# Fitting an antibody to a basic patch on an Fe-S oxidoreductase

An exposed phenylalanine among lysines and arginines poses a double chemical problem. A binder must shelter the aromatic ring from water while offering polar partners to the positive charges nearby. Here the site belongs to an Fe-S oxidoreductase from Eubacteriales, and the binder is an antibody Fv.

Target sequence: MEPNLEKMMTMNINITQKAMNFLQKAKKNKLYIKRVVVTQCCIPLSTPPAVRKGSPRKLENFYEFNVEGITVYYDRDLIRKSELTIDTQKQGFSERLMISDWIIRY

Starting design: VH: QVQLVQSGAEVKKPGSSVKVSCKASGYTLDNPNAHWVRQAPGQGLEWMGIINITDGLTYYNQRFKGRVTITADESTSTAYMELSSLRSEDTAVYYCARQPDGDDYLAYWGQGTLVTVSS VL: DIVMTQTPLSLSVTPGQPASISCRSSQSLVDEDGETQLHWYLQKPGQSPQLLIYKASDRSSGVPDRFSGSGSGTDFTLKISRVEAEDVGVYYCMQSLEFPWTFGQGTKLEIK

Here is the predicted structure of the unmutated complex.
Amino acid sequence: MEPNLEKMMTMNINITQKAMNFLQKAKKNKLYIKRVVVTQCCIPLSTPPAVRKGSPRKLENFYEFNVEGITVYYDRDLIRKSELTIDTQKQGFSERLMISDWIIRY
Amino acid sequence: QVQLVQSGAEVKKPGSSVKVSCKASGYTLDNPNAHWVRQAPGQGLEWMGIINITDGLTYYNQRFKGRVTITADESTSTAYMELSSLRSEDTAVYYCARQPDGDDYLAYWGQGTLVTVSS
Amino acid sequence: DIVMTQTPLSLSVTPGQPASISCRSSQSLVDEDGETQLHWYLQKPGQSPQLLIYKASDRSSGVPDRFSGSGSGTDFTLKISRVEAEDVGVYYCMQSLEFPWTFGQGTKLEIK
Repeated sequence: MEPNLEKMMTMNINITQKAMNFLQKAKKNKLYIKRVVVTQCCIPLSTPPAVRKGSPRKLENFYEFNVEGITVYYDRDLIRKSELTIDTQKQGFSERLMISDWIIRY
Repeated sequence: QVQLVQSGAEVKKPGSSVKVSCKASGYTLDNPNAHWVRQAPGQGLEWMGIINITDGLTYYNQRFKGRVTITADESTSTAYMELSSLRSEDTAVYYCARQPDGDDYLAYWGQGTLVTVSS
Repeated sequence: DIVMTQTPLSLSVTPGQPASISCRSSQSLVDEDGETQLHWYLQKPGQSPQLLIYKASDRSSGVPDRFSGSGSGTDFTLKISRVEAEDVGVYYCMQSLEFPWTFGQGTKLEIK
């Protein structure tokens, strides 16, 4: 049986209930996953991408997915993973979207 | 609907302390952040600090030089602000305020508590 | 600290006429998500402050559409297209980009 090329070209994107609730409360139905950009040199390769609510400025730089009514934009410059999970995490006084299972070394 | 109910007005002597309470009632707020803002008579609004009610994390405006302490009781949805070493210029209305879910602004305000510091 | 400067500090307006209040910040109020952390409050006489406009241009629930906010970066404007008697009070801008959160000095609106 030939491998499923469409499965190999797609990402399984999971959004936790916590992240779905966060987006609903923020009145957003879109998010984007972007490469971390710093003004200093040398980003560790294991650095998770940033996850932001809303739309990116330049849609042409992103792949587009639909996950349970949420539009997910994924930066074309990031490595493609077969699966990733979008969750939230407390950061100081704020709750932020994040990727909970970003693993590069394997 | 959300209501923030504060403790009543107080008259204090210089050098003493005051502790003001703020209880959230009605609908439960999901955003755990409670803020304190004060307003001297005829003056503008001054942000004093913030607490996360669920874990006790605080951040204070340095203008108060360690005289402010903000605490909370999660079980009663009550925040407290204590101001020590009171001076006459601390005479003000003290407001508590809360954030809406998912955003960083003060959507809900208490009725205010007048604290008068006089000899 | 981010300094918030309002102009004018007071204005007196004939009912039915427009009003415009300016707020300037000492640095950009755009956060990492591209959201503008500038908000407007109205404090009516004898009352607590109430939210009027959030994130520069979004009206809070129940706020009439004669109120509008605009601007980006460091310069912001609150406009009232037709002032009514219930609009009297002190208007404050506030930034929530960085602690300490800071307010403008306030603009007192009076009816002539």

All structures and outcomes here are computed predictions, untested by experiment. Heavy- and light-chain residues carry the prefixes H: and L:, while target residues have none. Numbering runs sequentially along each chain and follows no antibody scheme.

In the starting model, the target's Phe93 rests against H:Asn33, H:Ile50, H:Asn52, H:Leu57, H:Tyr59 and L:Phe99. Around this pocket, salt bridges join H:Asp30 to Lys25, H:Asp55 to Lys90, L:Glu32 and L:Asp33 to Arg52, and L:Glu35 to Lys28. Each step applies one or two swaps to the baseline, the best design so far, and is judged against it.

## The pocket around Phe93

Step 1 makes H:L57H + H:Y59V, and the predicted interface is likely worse than the baseline's. Both positions lie in the second heavy-chain binding loop, CDR-H2, where the leucine covers Gly92 and Phe93 and the tyrosine also meets Phe93. The variant cannot be placed reliably on the target, so its contacts are unknown. A more polar histidine and a shorter valine may shelter the ring less well.

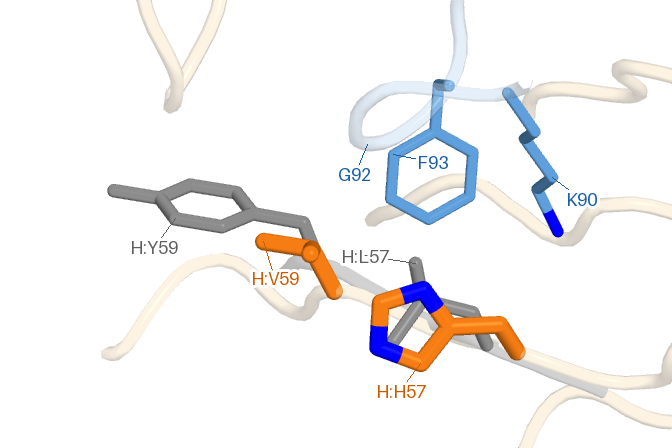
H:L57H + H:Y59V beside Lys90, Gly92 and Phe93, with old side chains gray, new ones orange and target residues blue. These views use one predicted model apiece and draw its polar contacts as dashes; a bond that most other predictions lack is treated as absent in the text.

In the presence of H:L57Y + L:F99W, step 2, predicted binding appears diminished. Two residues touching Phe93, one in CDR-H2 and one in CDR-L3, become larger aromatics. Crowding is plausible, but no dependable arrangement emerges, and neither swap can be singled out.

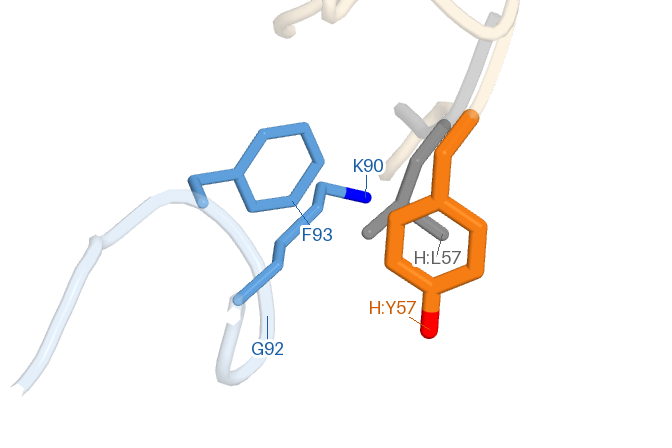
H:L57Y with the target's Lys90, Gly92 and Phe93.

The H:L57F + H:D104S variant of step 3 is expected to bind on par with the baseline. H:Phe57 keeps the leucine's contact with Phe93 but loses Gly92, while H:Ser104 in CDR-H3 only grazes Ser94, as the aspartate does. Elsewhere, the backbone of L:Glu32 gains a hydrogen bond to Arg52. A ring can apparently fit at H:57, but the starting design remains the baseline.

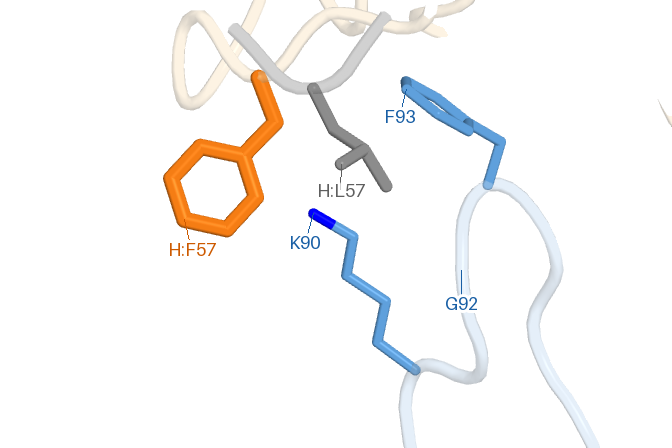
H:L57F near the target's Lys90, Gly92 and Phe93.

## The pocket and its charged rim

What H:D30E + H:N52L does to predicted binding in step 4 is weaken it greatly. In the baseline, H:Asp30 of CDR-H1 pairs with Lys25, and H:Asn52 of CDR-H2 lies against Phe93. The first swap lengthens a side chain and keeps its charge, whereas the second replaces a polar amide with hydrocarbon. The latter is the larger chemical change, but the modelled complex is too uncertain to show the cause.

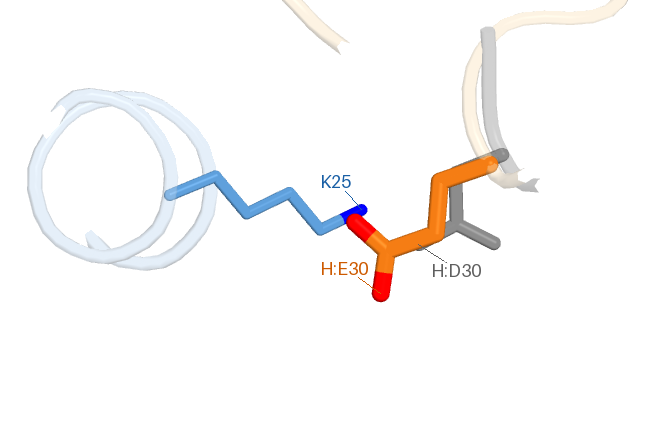
H:D30E beside Lys25, with the variant laid onto the baseline's pose.

Should H:N33W be made, as in step 5, recognition of the target is predicted to deteriorate sharply. This CDR-H1 asparagine both touches Phe93 and hydrogen-bonds to its backbone. The variant has no trustworthy placement, but the loss belongs to a single swap. Tryptophan probably cannot reproduce the hydrogen bond, and it may be too bulky for the space.

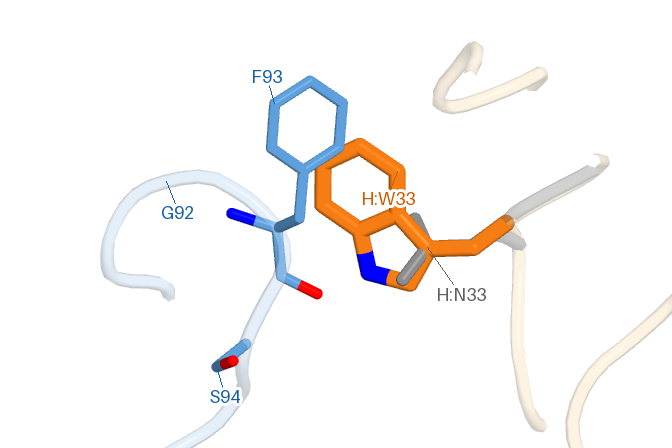
H:N33W near Gly92, Phe93 and Ser94, superimposed on the baseline's pose.

For H:I50G + L:D33T, step 6, the computed interface is likely far worse than the baseline's. Glycine removes the CDR-H2 side chain that supports Phe93, and threonine removes the CDR-L1 charge that pairs with Arg52. The new contacts cannot be established, and either loss could account for the result.

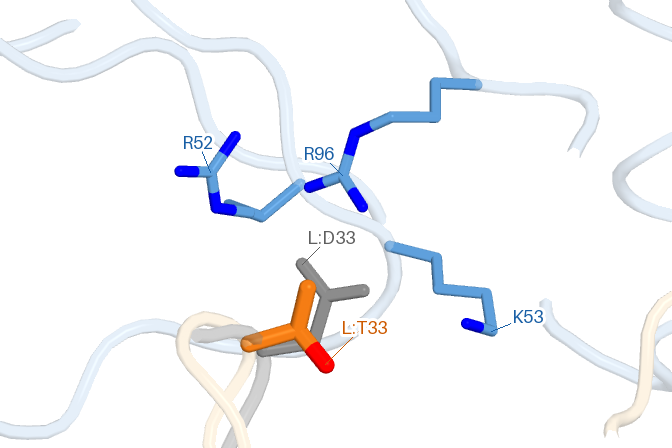
L:D33T with Arg52, Lys53 and Arg96, overlaid on the baseline's pose.

With H:I50M + H:Y59H present in step 7, modelled binding appears greatly diminished. Both original CDR-H2 residues touch Phe93, and where their replacements settle is unclear. Methionine is more flexible than branched isoleucine, and histidine is smaller than tyrosine, so together they may form a looser pocket wall.

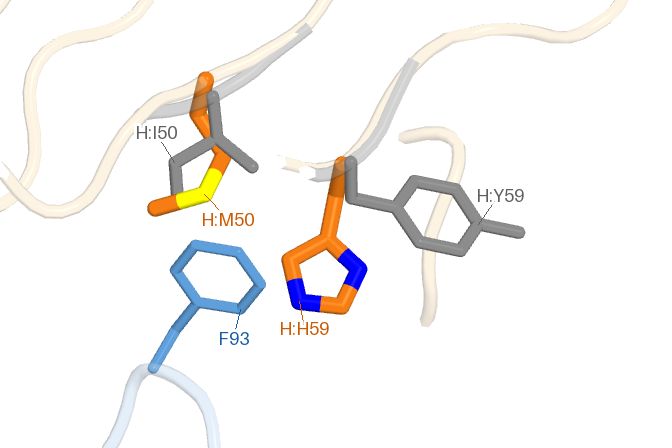
H:I50M + H:Y59H around Phe93, with the variant set onto the baseline's pose.

The H:N33S + L:E35R variant of step 8 is expected to bind much more weakly than the baseline. Serine may be too short to make the asparagine's hydrogen bond to the Phe93 backbone. In CDR-L1, arginine puts a positive charge where glutamate pairs with Lys28, inviting repulsion. Both explanations are inferences, since the variant's position on the target is unresolved.

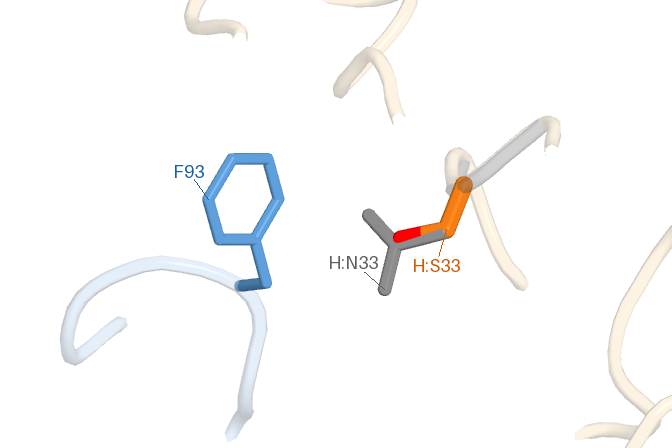
H:N33S beside Phe93, superimposed on the baseline's pose.

The effect of H:L57W + L:F99R in step 9 is to weaken predicted binding severely. Two nonpolar neighbours of Phe93 give way to a very large ring and a charged group, and no reliable complex results. Burying arginine without a partner is generally costly, although the tryptophan's bulk could also contribute.

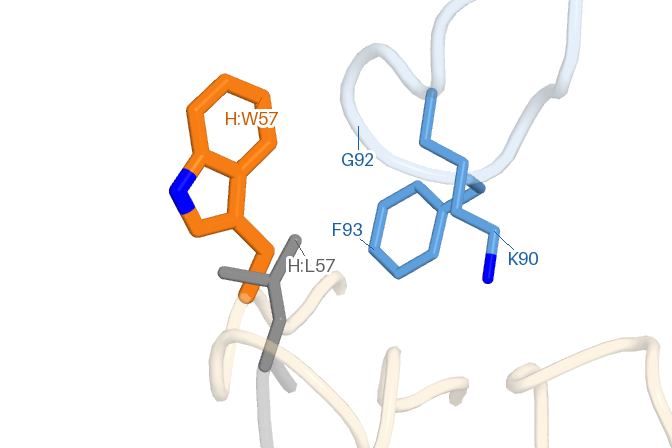
H:L57W alongside the target's Lys90, Gly92 and Phe93.

Should H:I50F + H:D55Q be made, as in step 10, modelled recognition deteriorates markedly. Within CDR-H2, phenylalanine may overfill the isoleucine's place beside Phe93, and neutral glutamine cannot keep the aspartate's salt bridge to Lys90. The variant's geometry is too doubtful to separate these possibilities. The starting design is still the baseline.

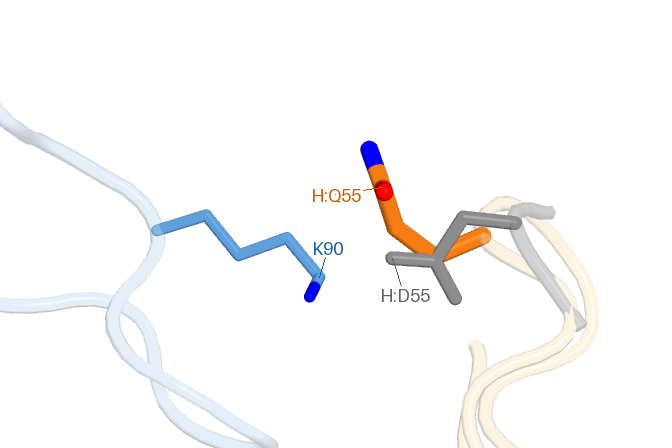
H:D55Q near Lys90, overlaid on the baseline's pose.

Step 11 makes H:D30E + H:N52D, and the predicted interface is likely better than the baseline's. H:Glu30 retains the salt bridge to Lys25, though it lies less closely against that residue. H:Asp52 still touches Phe93 and adds a salt bridge to Lys90. Aspartate has nearly the shape of asparagine, so it plausibly supplies a useful charge without disturbing the pocket. Both swaps enter the baseline.

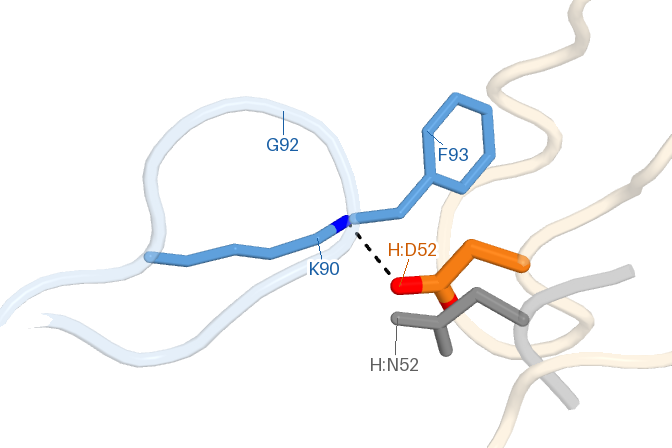
H:N52D with the target's Lys90, Gly92 and Phe93.

In the presence of H:E30D, step 12, predicted binding appears essentially unaffected. Either acid reaches Lys25, and the baseline keeps glutamate. This reversal helps to interpret the paired swaps: if the choice of acid at H:30 matters little, the gain in step 11 probably comes from H:N52D, and the loss in step 4 from H:N52L.

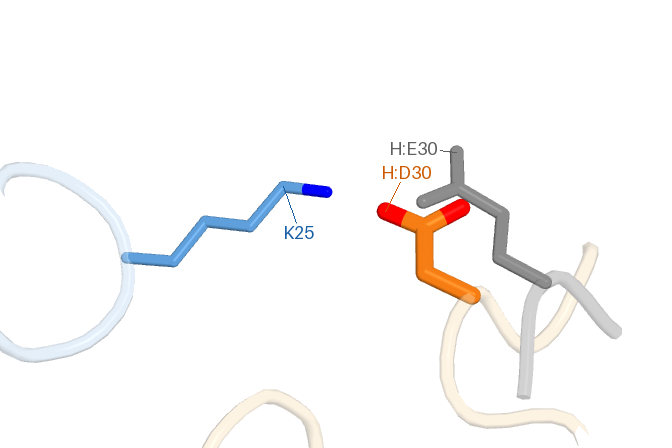
H:E30D beside the target's Lys25.

The H:I50V + H:D101S variant of step 13 is expected to bind more weakly than the baseline. Valine, one carbon smaller than isoleucine, still meets Phe93. In CDR-H3, H:Asp101 rests against Lys25, whereas serine hardly reaches it. Thinner packing, the loss of a negative charge near the lysine, or both may be responsible, and neither swap is kept.

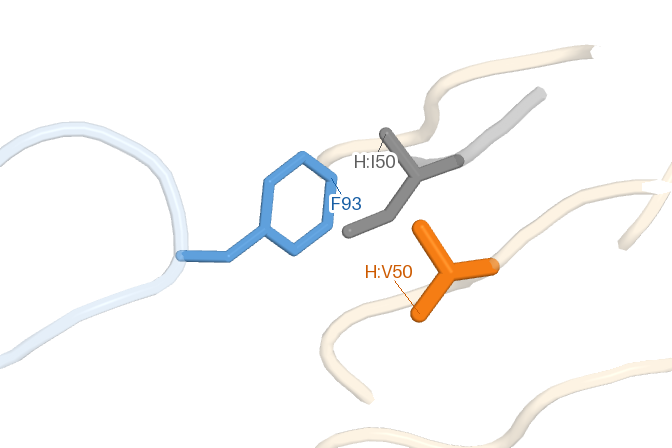
H:I50V next to the target's Phe93.

## The third loops of both chains

What L:F99M does to predicted binding in step 14 is leave it about as it is. Methionine takes over the phenylalanine's contact with Phe93, which suggests that this CDR-L3 position can do without a ring if it has a hydrophobic side chain of suitable size. The baseline retains L:Phe99.

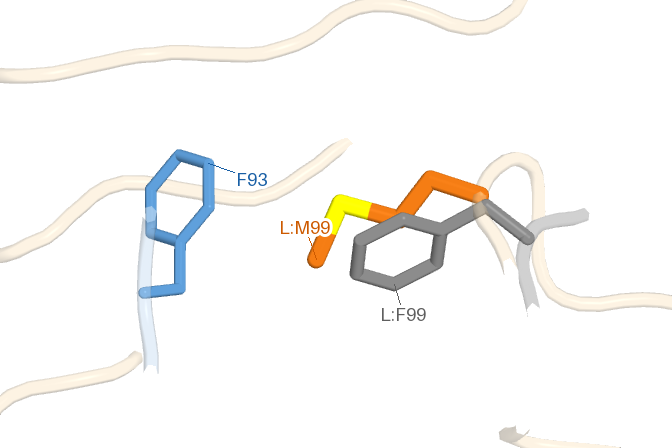
L:F99M beside the target's Phe93.

Should H:G102V be made, as in step 15, recognition is predicted to improve. This CDR-H3 glycine has no lasting contact with the target, but valine settles against Phe22, Lys25 and Ala26 on a target helix. A phenyl ring, the hydrocarbon stem of a lysine and a methyl group offer a nonpolar surface, and covering it probably explains the gain. The swap joins the baseline.

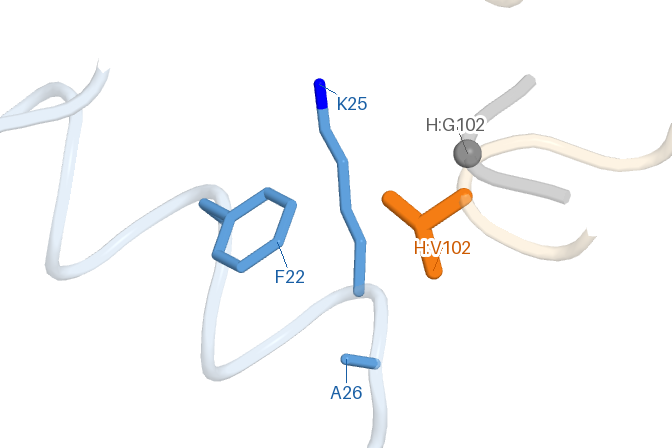
H:G102V with the target's Phe22, Lys25 and Ala26.

For H:D103E + H:D104E, step 16, the computed interface is likely better than the baseline's. Each CDR-H3 acid grows by one methylene group. H:103 makes no persistent target contact in either form. H:Asp104 only brushes Ser94, whereas H:Glu104 hydrogen-bonds to it and forms a salt bridge with Arg96. Longer reach is a reasonable explanation, but the swaps are not tested separately, and both are carried forward.

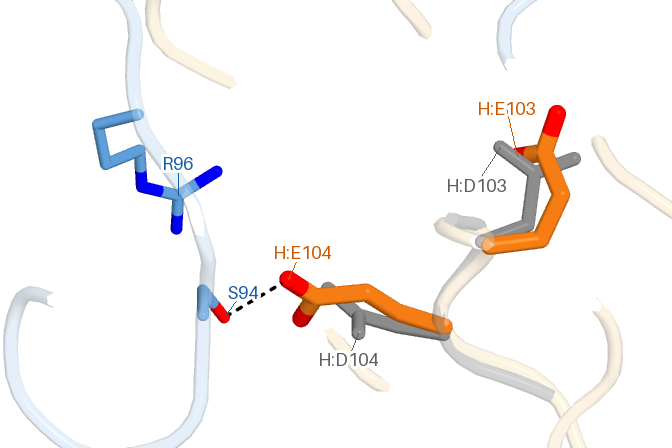
H:D103E + H:D104E with the target's Ser94 and Arg96.

## The assembled interface

The best design overall is that of step 16, carrying H:D30E + H:N52D + H:G102V + H:D103E + H:D104E. Its predicted binding is far better than the starting design's, and its interface is modelled with moderate confidence.

Final design: VH: QVQLVQSGAEVKKPGSSVKVSCKASGYTLENPNAHWVRQAPGQGLEWMGIIDITDGLTYYNQRFKGRVTITADESTSTAYMELSSLRSEDTAVYYCARQPDVEEYLAYWGQGTLVTVSS VL: DIVMTQTPLSLSVTPGQPASISCRSSQSLVDEDGETQLHWYLQKPGQSPQLLIYKASDRSSGVPDRFSGSGSGTDFTLKISRVEAEDVGVYYCMQSLEFPWTFGQGTKLEIK

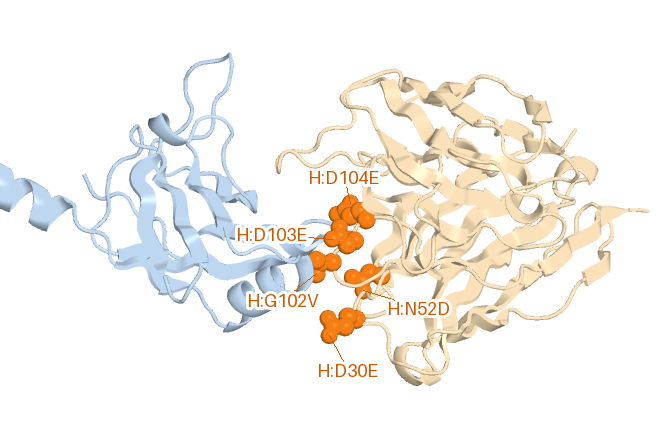
The whole final complex, with the target pale blue, the binder pale orange and side chains that differ from the start as orange spheres.

The predictions favor a close-fitting pocket for Phe93, lined by H:Ile50, H:Leu57, H:Tyr59 and L:Phe99, with H:Asn33 hydrogen-bonding to the target backbone. Methionine appears acceptable at L:99, as does phenylalanine at H:57 in the one pairing tried. A small hydrophobic side chain, valine at H:102, adds a second nonpolar contact on the target helix.

Around these patches, the predictions favor acids that reach the target's positive charges. Either acid at H:30 serves Lys25, H:Asp52 and H:Asp55 share Lys90, and H:Glu104 extends to Arg96. In the final model, L:Glu32 pairs with Arg52, L:Asp33 with Lys53, and L:Glu35 with both Lys28 and Lys53.

The clearest things to avoid are tryptophan at H:33 and, by inference, leucine at H:52. Paired swaps also argue, less directly, against replacing H:Ile50 or H:Tyr59, putting very bulky or positive side chains in the pocket, and neutralizing or reversing the acids that form salt bridges at its rim.